Designing a minibinder against SoxAX subunit A

The target is subunit A of the SoxAX cytochrome complex from Oceanospirillaceae.

Target sequence: MKTIKSMLLGAAFAVLSQTGMAAESGFTLETVNPEADRLALQAFYQERFAGVPLEDYVNGIYAIDPPSRKQWDALEEFPPYEFDLEEGEELFNTPFANGKGYADCFENGGIGIRQNYPYWNAEQGSIKTLEQEINECREQNGEQPLKWKKGDVAKISAYMAWTSRGKPFDIKIPENDPRALQAYLDGKKFFYSKRGQLNLSCANCHLQGSRLYIRADLPGPMLGHPTHFPVVRSKWGEIGTLHRRYEGCHRDTRSVPLPPQSDEFRKLEYFQTYMSNGLIVNGPGARK

Starting binder sequence: SEEEAEESFMKYMGIDDPDDLDEDDLFFLSYGKALAKAGAHITWPPENDLDFEDDPDDPDIERFPWEDPKTGKTFVARVRKDDEGNFVAERI

The predicted pose of the binder on its target:
Amino acid sequence: MKTIKSMLLGAAFAVLSQTGMAAESGFTLETVNPEADRLALQAFYQERFAGVPLEDYVNGIYAIDPPSRKQWDALEEFPPYEFDLEEGEELFNTPFANGKGYADCFENGGIGIRQNYPYWNAEQGSIKTLEQEINECREQNGEQPLKWKKGDVAKISAYMAWTSRGKPFDIKIPENDPRALQAYLDGKKFFYSKRGQLNLSCANCHLQGSRLYIRADLPGPMLGHPTHFPVVRSKWGEIGTLHRRYEGCHRDTRSVPLPPQSDEFRKLEYFQTYMSNGLIVNGPGARK
Amino acid sequence: SEEEAEESFMKYMGIDDPDDLDEDDLFFLSYGKALAKAGAHITWPPENDLDFEDDPDDPDIERFPWEDPKTGKTFVARVRKDDEGNFVAERI
């Protein structure tokens, strides 16, 4: 905290501390109502970045930082994911050896349904991601599972996201299964938990640190983060999944990494995507 | 050993093929192998927090305190990158 020494006498210091704490995120770990949390997060960003429409948060940091937006606009003129989309469509439409395809595994033939992931699967007692369902579809049809972080799973996911562009996310937390709410709360707790050498949480960078320089980087807002995945990042030189990005955040904070599709990362995705309900699918994306 | 640290990491991350290790995997793997070479018993996930400290005299050096969970013996290493970008650890 930067102190104005001549002005911080007794009661004034205490009042300033209390008001600063109340404005940081719009909700706390103690709240247990996901819809109240979602609305509070939206209000937080509306107050912090006045004039930015909520729908623009599908563009991440580029919604709240005009200099970064200019650089990104140039990148999006020739999207680096264009070939990944073509390959993803080809892979999606290529039948398995048994004659079935991805269309047989997904509602509406796998078209225009990306906005419904991740979801709570009551039978398995777990969060299901799109990438998991892609690999389950393959295994159920005698095919080998794809690798989780990049390559064909990311290309297929990119195509499926493309077919959902413009559709709003509508992630469900079923009221008739309290384990679903617990999965949301576990993801929320993970998001707020400080970890690693730097003693930082996801929230420290992506709520408190949104559009604040942390060394040479500008962390994007938490709102809308999952909506534009999978992405091609300049640092990767290839398309990659949300969970690949999560591992990179663990490296950045010197935290113990988690495997892709771990229980923790699936619950984090559930929480983050629920918080973005009402925003449209904007994947695949290009990022720095 | 370095070999044990590598095998443990790949199993923990669910990686069967070394060609699938990405830049972040290699960061963690290289760090763990350097510590194992310096004498730490590294398995993944580690039983202790990865509680790295900055060296007070050199911002490019980190100090890694480690406590063996079975014996309680402590271990401190200075960790740096060499000219090729690989982690190297030296026990203090």

All structures and binding outcomes here come from computational prediction, and none has been measured.

Round 1. Problem: The starting binder is the first parent sequence. What does the loop substitution W44M do to it? Solution: Computed binding goes down, and the parent sequence stays. W44 rests against the target's P257, while the variant cannot be placed reliably. A broad aromatic face probably covers the proline ring better than a flexible methionine does.

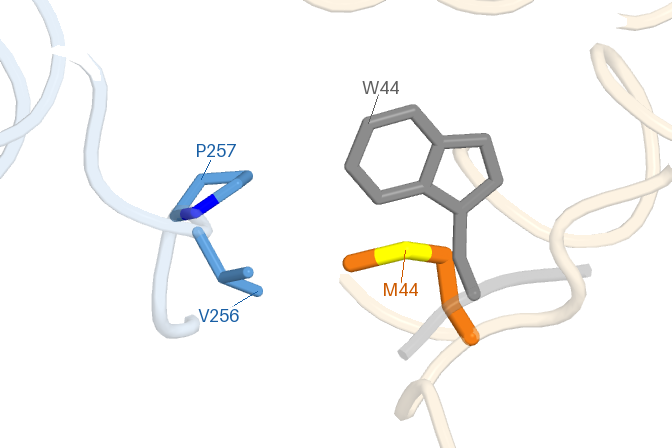
W44M near the target's V256 and P257, with the old side chain gray, the new one orange and target residues blue. Dashes in these pictures mark polar contacts in a single prediction; the discussion ignores those that don't recur across predictions.

Round 2. Problem: How does the binder fare with D20E and P46S, both in loops? Solution: It comes out behind in the prediction and is dropped. D20 forms a salt bridge with the target's K147, and P46 lies against the target's V256. The variant's placement is uncertain, but either a longer acid or the loss of a rigid, nonpolar proline could be responsible.

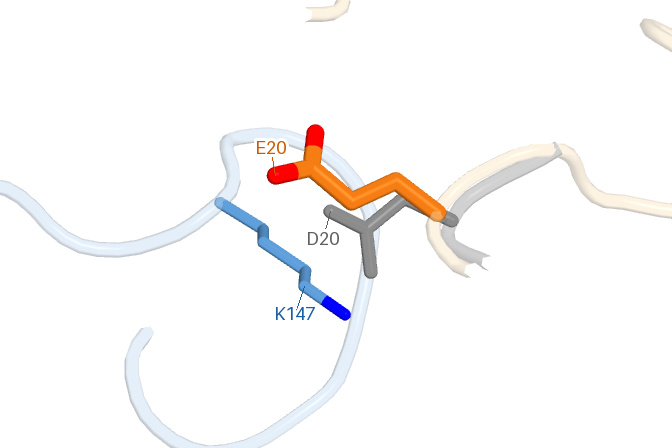
D20E beside the target's K147.

Round 3. Problem: What follows from M13E in helix 1, D17S in a loop, and E23I and Y31W in helix 2? Solution: Computed binding drops sharply, leaving no trustworthy bound model, so none is kept. M13 sits against the target's nonpolar P257, L258 and P259, a plausibly poor home for a charge. E23 hydrogen-bonds to the target's W236 and pairs with its R244, which isoleucine cannot do. D17 and Y31 have no steady contacts, but no single substitution can be blamed.

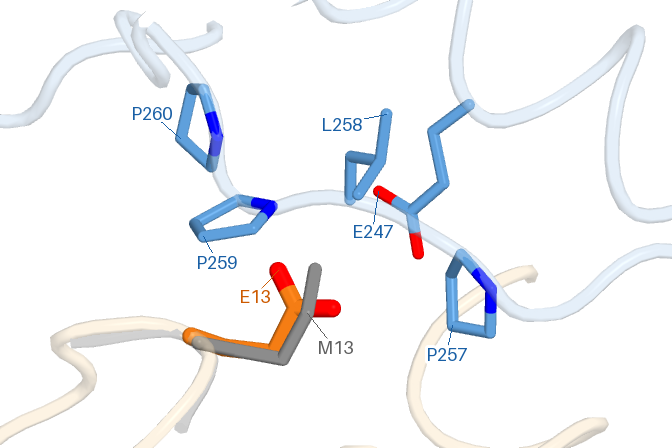
M13E, overlaid on the parent's pose, with the target's E247 and P257 to P260.

Round 4. Problem: What is the effect of D22I, in the loop before helix 2? Solution: It is predicted to diminish binding greatly and is discarded. D22 forms salt bridges with the target's K149 and R244, despite the like charge of E247 nearby. The variant's position is unresolved, but isoleucine presumably leaves those basic groups without their partner.

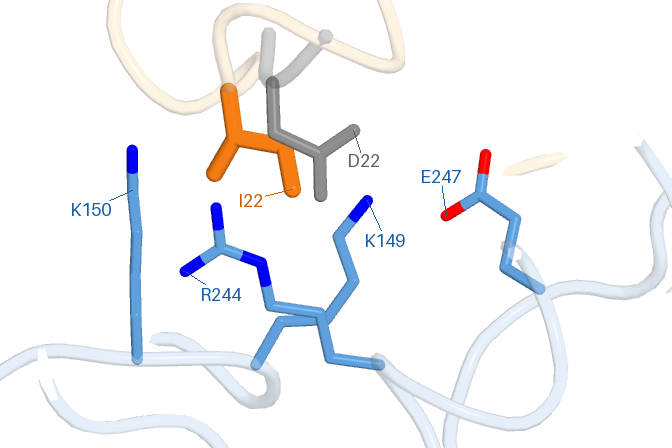
D22I, overlaid on the parent's pose, with the target's K149, K150, R244 and E247.

Round 5. Problem: What happens when D51K reverses a charge in strand 1? Solution: Computed binding goes up, and this becomes the parent sequence. D51 has no steady contact, and K51 only grazes the target's G196 and Q197. Such faint contacts do not explain the gain.

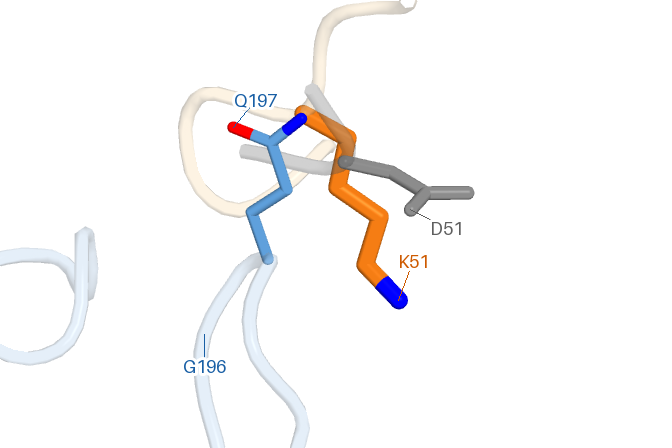
D51K near the target's G196 and Q197.

Round 6. Problem: How do Y12F in helix 1, E23D in helix 2, L50Y in a loop and E62M in strand 2 act together? Solution: The variant falls far behind in the prediction and is set aside. F12 touches the target's L258 and P259 but loses tyrosine's hydrogen bond to the P257 backbone. D23 and M62 give up salt bridges to the target's R244 and R254, respectively. Y50 only brushes the target's V256, where leucine sits snugly. Any of these losses may contribute.

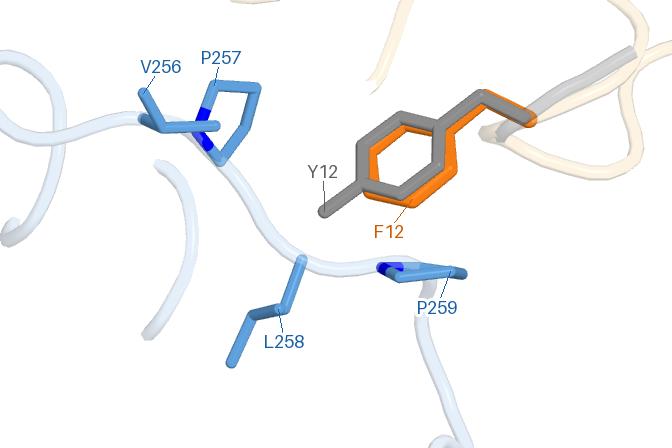
Y12F with the target's V256 to P259.

Round 7. Problem: What does Y12S do on its own in helix 1? Solution: Computed binding goes down steeply, with no dependable bound arrangement, so Y12 stays. Tyrosine lays its ring against the target's P257 and P259 while hydrogen-bonding to the P257 backbone. Serine keeps a hydroxyl but probably lacks the reach and surface for either job.

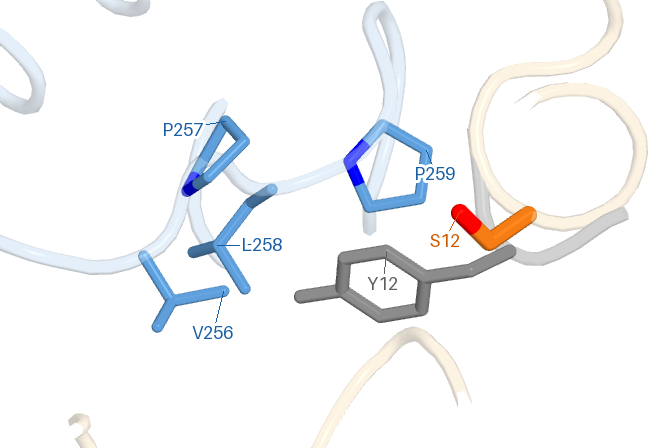
Y12S with the target's V256 to P259.

Round 8. Problem: What comes of lengthening a loop acid with D22E? Solution: Computed binding is about level, and the parent sequence is retained. E22 keeps the salt bridge to the target's K149 but loses the one to R244. The binder's E23 also trades W236 and R244 for the target's R251. Set beside D22I, this suggests that negative charge matters more here than the exact pairing.

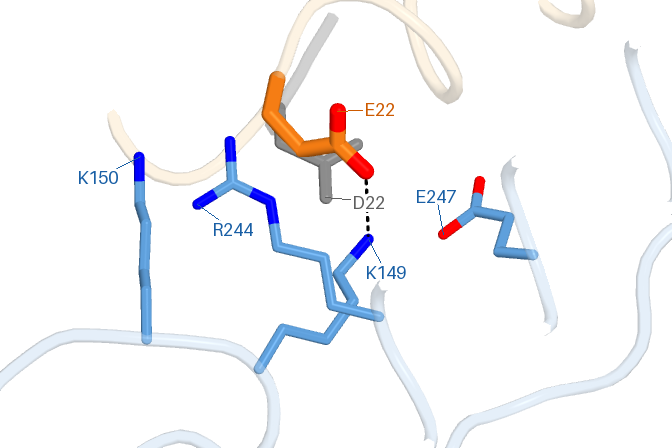
D22E among the target's K149, K150, R244 and E247.

Round 9. Problem: What results from the loop substitutions L50F and G85I? Solution: They are predicted to boost binding greatly, and both enter the parent sequence. L50 meets only the target's V256, whereas F50 spreads across R254, S255 and V256. The binder's F52 also gains contact with the target's L198, although E23 lets go of W236 and R244. I85 has no steady contact, so the broader ring at 50 is the likelier cause, though it is not tested alone.

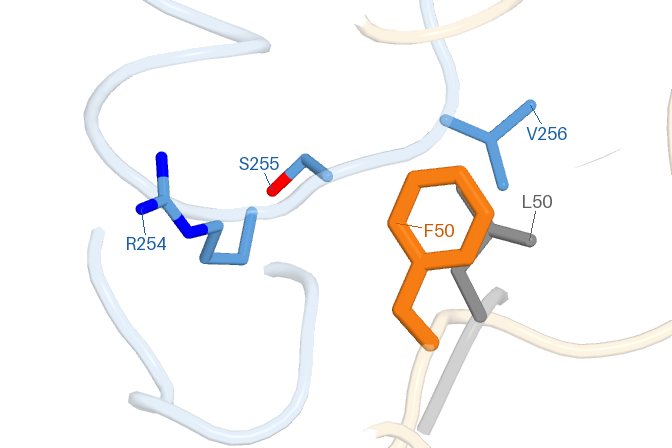
L50F with the target's R254, S255 and V256.

Round 10. Problem: What do E6Q in helix 1, F28Y in helix 2, and P65I and W66F in strand 2 do? Solution: The variant comes out ahead in the prediction, and all four are carried forward. Y28 preserves phenylalanine's contacts with the target's R251 and P257 and adds hydrogen bonds to the R251 and S255 backbone. That is a plausible source of the gain. The other positions make no steady contacts before or after, but could act through the fold.

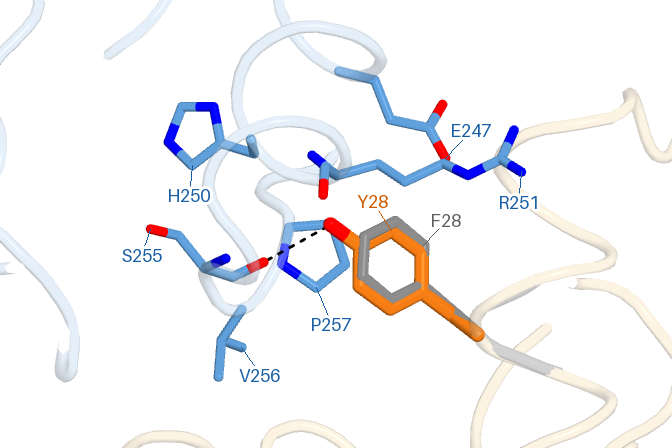
F28Y with the target's E247, H250, R251 and S255 to P257.

Round 11. Problem: How does the design respond to L21Y in a loop and F27L in helix 2? Solution: Computed binding falls a long way, and neither is kept. F27 lies against the target's R251 and R254, but L27 reaches only R251. The binder's F50 and E84 also lose R254. Where L21 skims the target's K150, Y21 makes a backbone hydrogen bond, which apparently cannot offset the looser hold on R254.

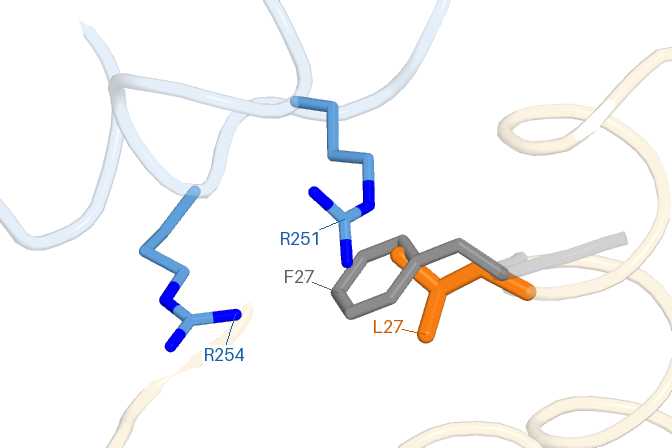
F27L beside the target's R251 and R254.

Round 12. Problem: What happens with D24Y and D25L, neighbors in helix 2? Solution: The pair is predicted to diminish binding severely and is dropped. Y24 touches more of the target than D24 does and hydrogen-bonds to its R233 and W236, but the salt bridge to R251 disappears. L25 likewise gives up aspartate's bridge to the target's K149. On this basic surface, added contact seems a poor trade for paired charges.

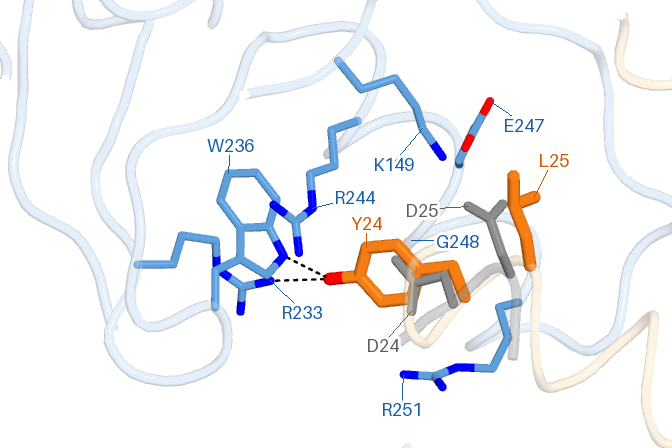
D24Y and D25L with the target's K149, R233, W236, R244, E247, G248 and R251.

Round 13. Problem: What is the result of D22P in a loop with F52Y in strand 1? Solution: The variant finishes well behind in the prediction, leaving the parent sequence unchanged. P22 leans on the target's K149 and K150 but forms no salt bridges. Y52 still touches the target's Q197, L198 and R254, yet loses the backbone hydrogen bond to Q197. The missing acid is suspect, given D22I, though both substitutions may matter.

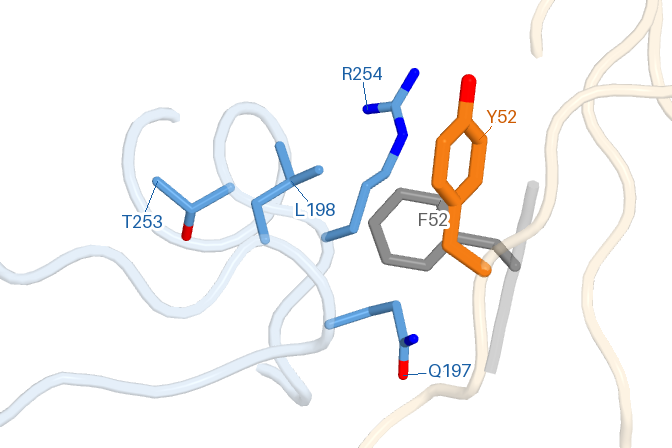
F52Y with the target's Q197, L198, T253 and R254.

Round 14. Problem: What about D22Y and F50V in loops, combined with D24V and D25N in helix 2? Solution: Computed binding goes down heavily, the variant has no credible placement, and it is discarded. The substitutions remove the acids that pair with the target's K149, R244 and R251, along with the ring covering its R254 to V256. Their separate costs are unknown.

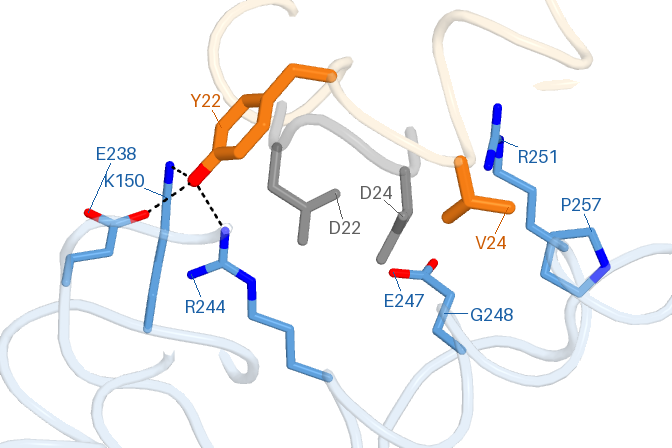
D22Y and D24V with the target's K150, E238, R244, E247, G248, R251 and P257.

Round 15. Problem: How do N48Y in a loop and E62Y in strand 2 fare? Solution: They come out far behind in the prediction and are not adopted. Position 48 only grazes the target's V256 in either form. E62 forms salt bridges with the target's R215 and R254, while Y62 offers just a hydrogen bond to R215. The lost charge is the likelier cause.

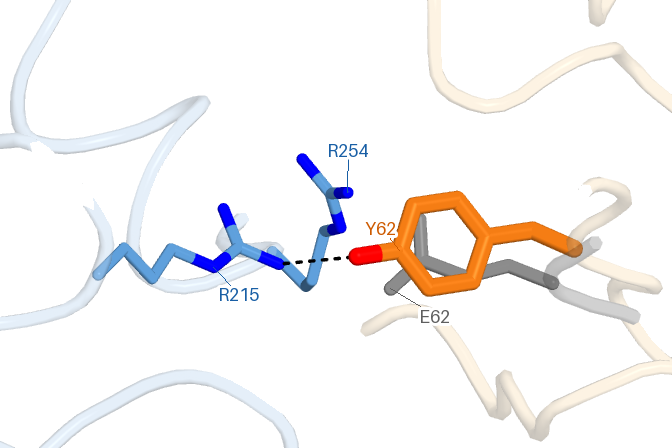
E62Y near the target's R215 and R254.

Round 16. Problem: What follows from D19Y in a loop and E62Q in strand 2? Solution: Computed binding plunges, and the parent sequence stands. The variant's placement is too doubtful to read contacts from. D19 has only a glancing contact with the target's K150. Glutamine keeps E62's shape without its charge, again suggesting that the target's arginines prefer an acid, although position 62 never changes alone.

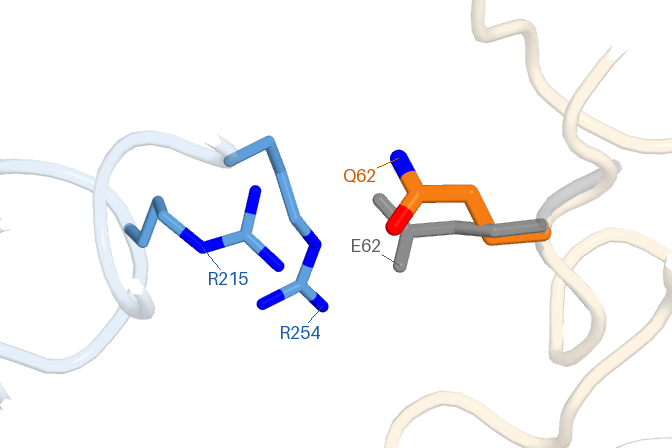
E62Q, overlaid on the parent's pose, with the target's R215 and R254.

Round 17. Problem: What do Y12I in helix 1 and D20W in a loop do together? Solution: They are predicted to diminish binding and are left out. I12 loses tyrosine's hold on the target's P257 and scarcely reaches P259. W20 gives up the salt bridge to the target's K147, but lies against K147, K150 and G151 and hydrogen-bonds to the W148 backbone. Those additions may soften the loss, though the two effects cannot be separated.

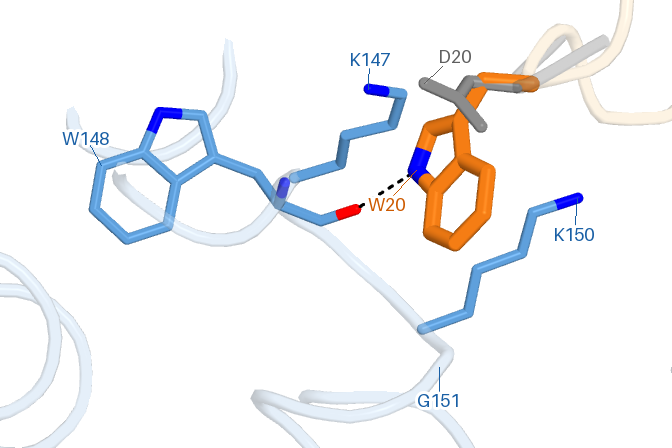
D20W with the target's K147, W148, K150 and G151.

The best design is the one from round 10, carrying E6Q, F28Y, L50F, D51K, P65I, W66F and G85I. It is far ahead of the starting binder in the prediction, and its interface is modelled with confidence.

Final binder sequence: SEEEAQESFMKYMGIDDPDDLDEDDLFYLSYGKALAKAGAHITWPPENDFKFEDDPDDPDIERFIFEDPKTGKTFVARVRKDDEINFVAERI

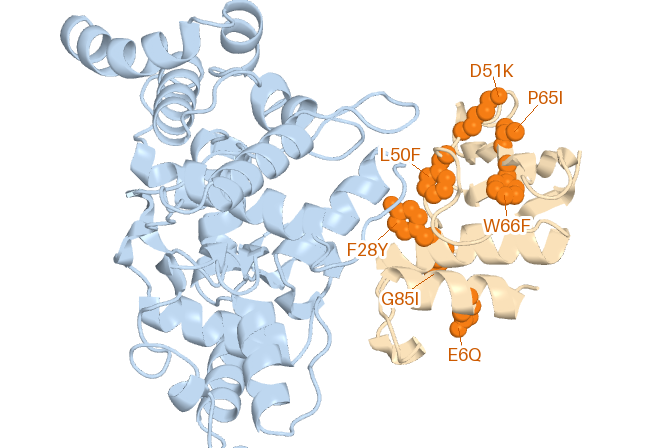
The final complex, with the target pale blue, the binder pale orange and side chains that differ from the start as orange spheres.

The predictions favor acids facing this target's lysines and arginines. The binder's D20 pairs with K147, D22 with K149 and R244, D24 with R251, D25 with K149, and E62 with R215 and R254. Glutamate also serves at position 22.

They also favor large aromatic or nonpolar side chains along the target's R251 to P259 stretch, supplied by the binder's Y12, M13, F27, Y28, W44 and F50, with P46 against V256 and F52 reaching Q197 and L198. Tyrosine suits positions 12 and 28, where it can also hydrogen-bond to the target's backbone. Lysine is preferred over aspartate at 51, for unclear reasons.

The predictions argue against neutralizing the paired acids or removing the rings at 12, 27, 44 and 50, even when other contacts appear in exchange. That evidence is firmest at positions 12, 22 and 44, where substitutions are tested singly.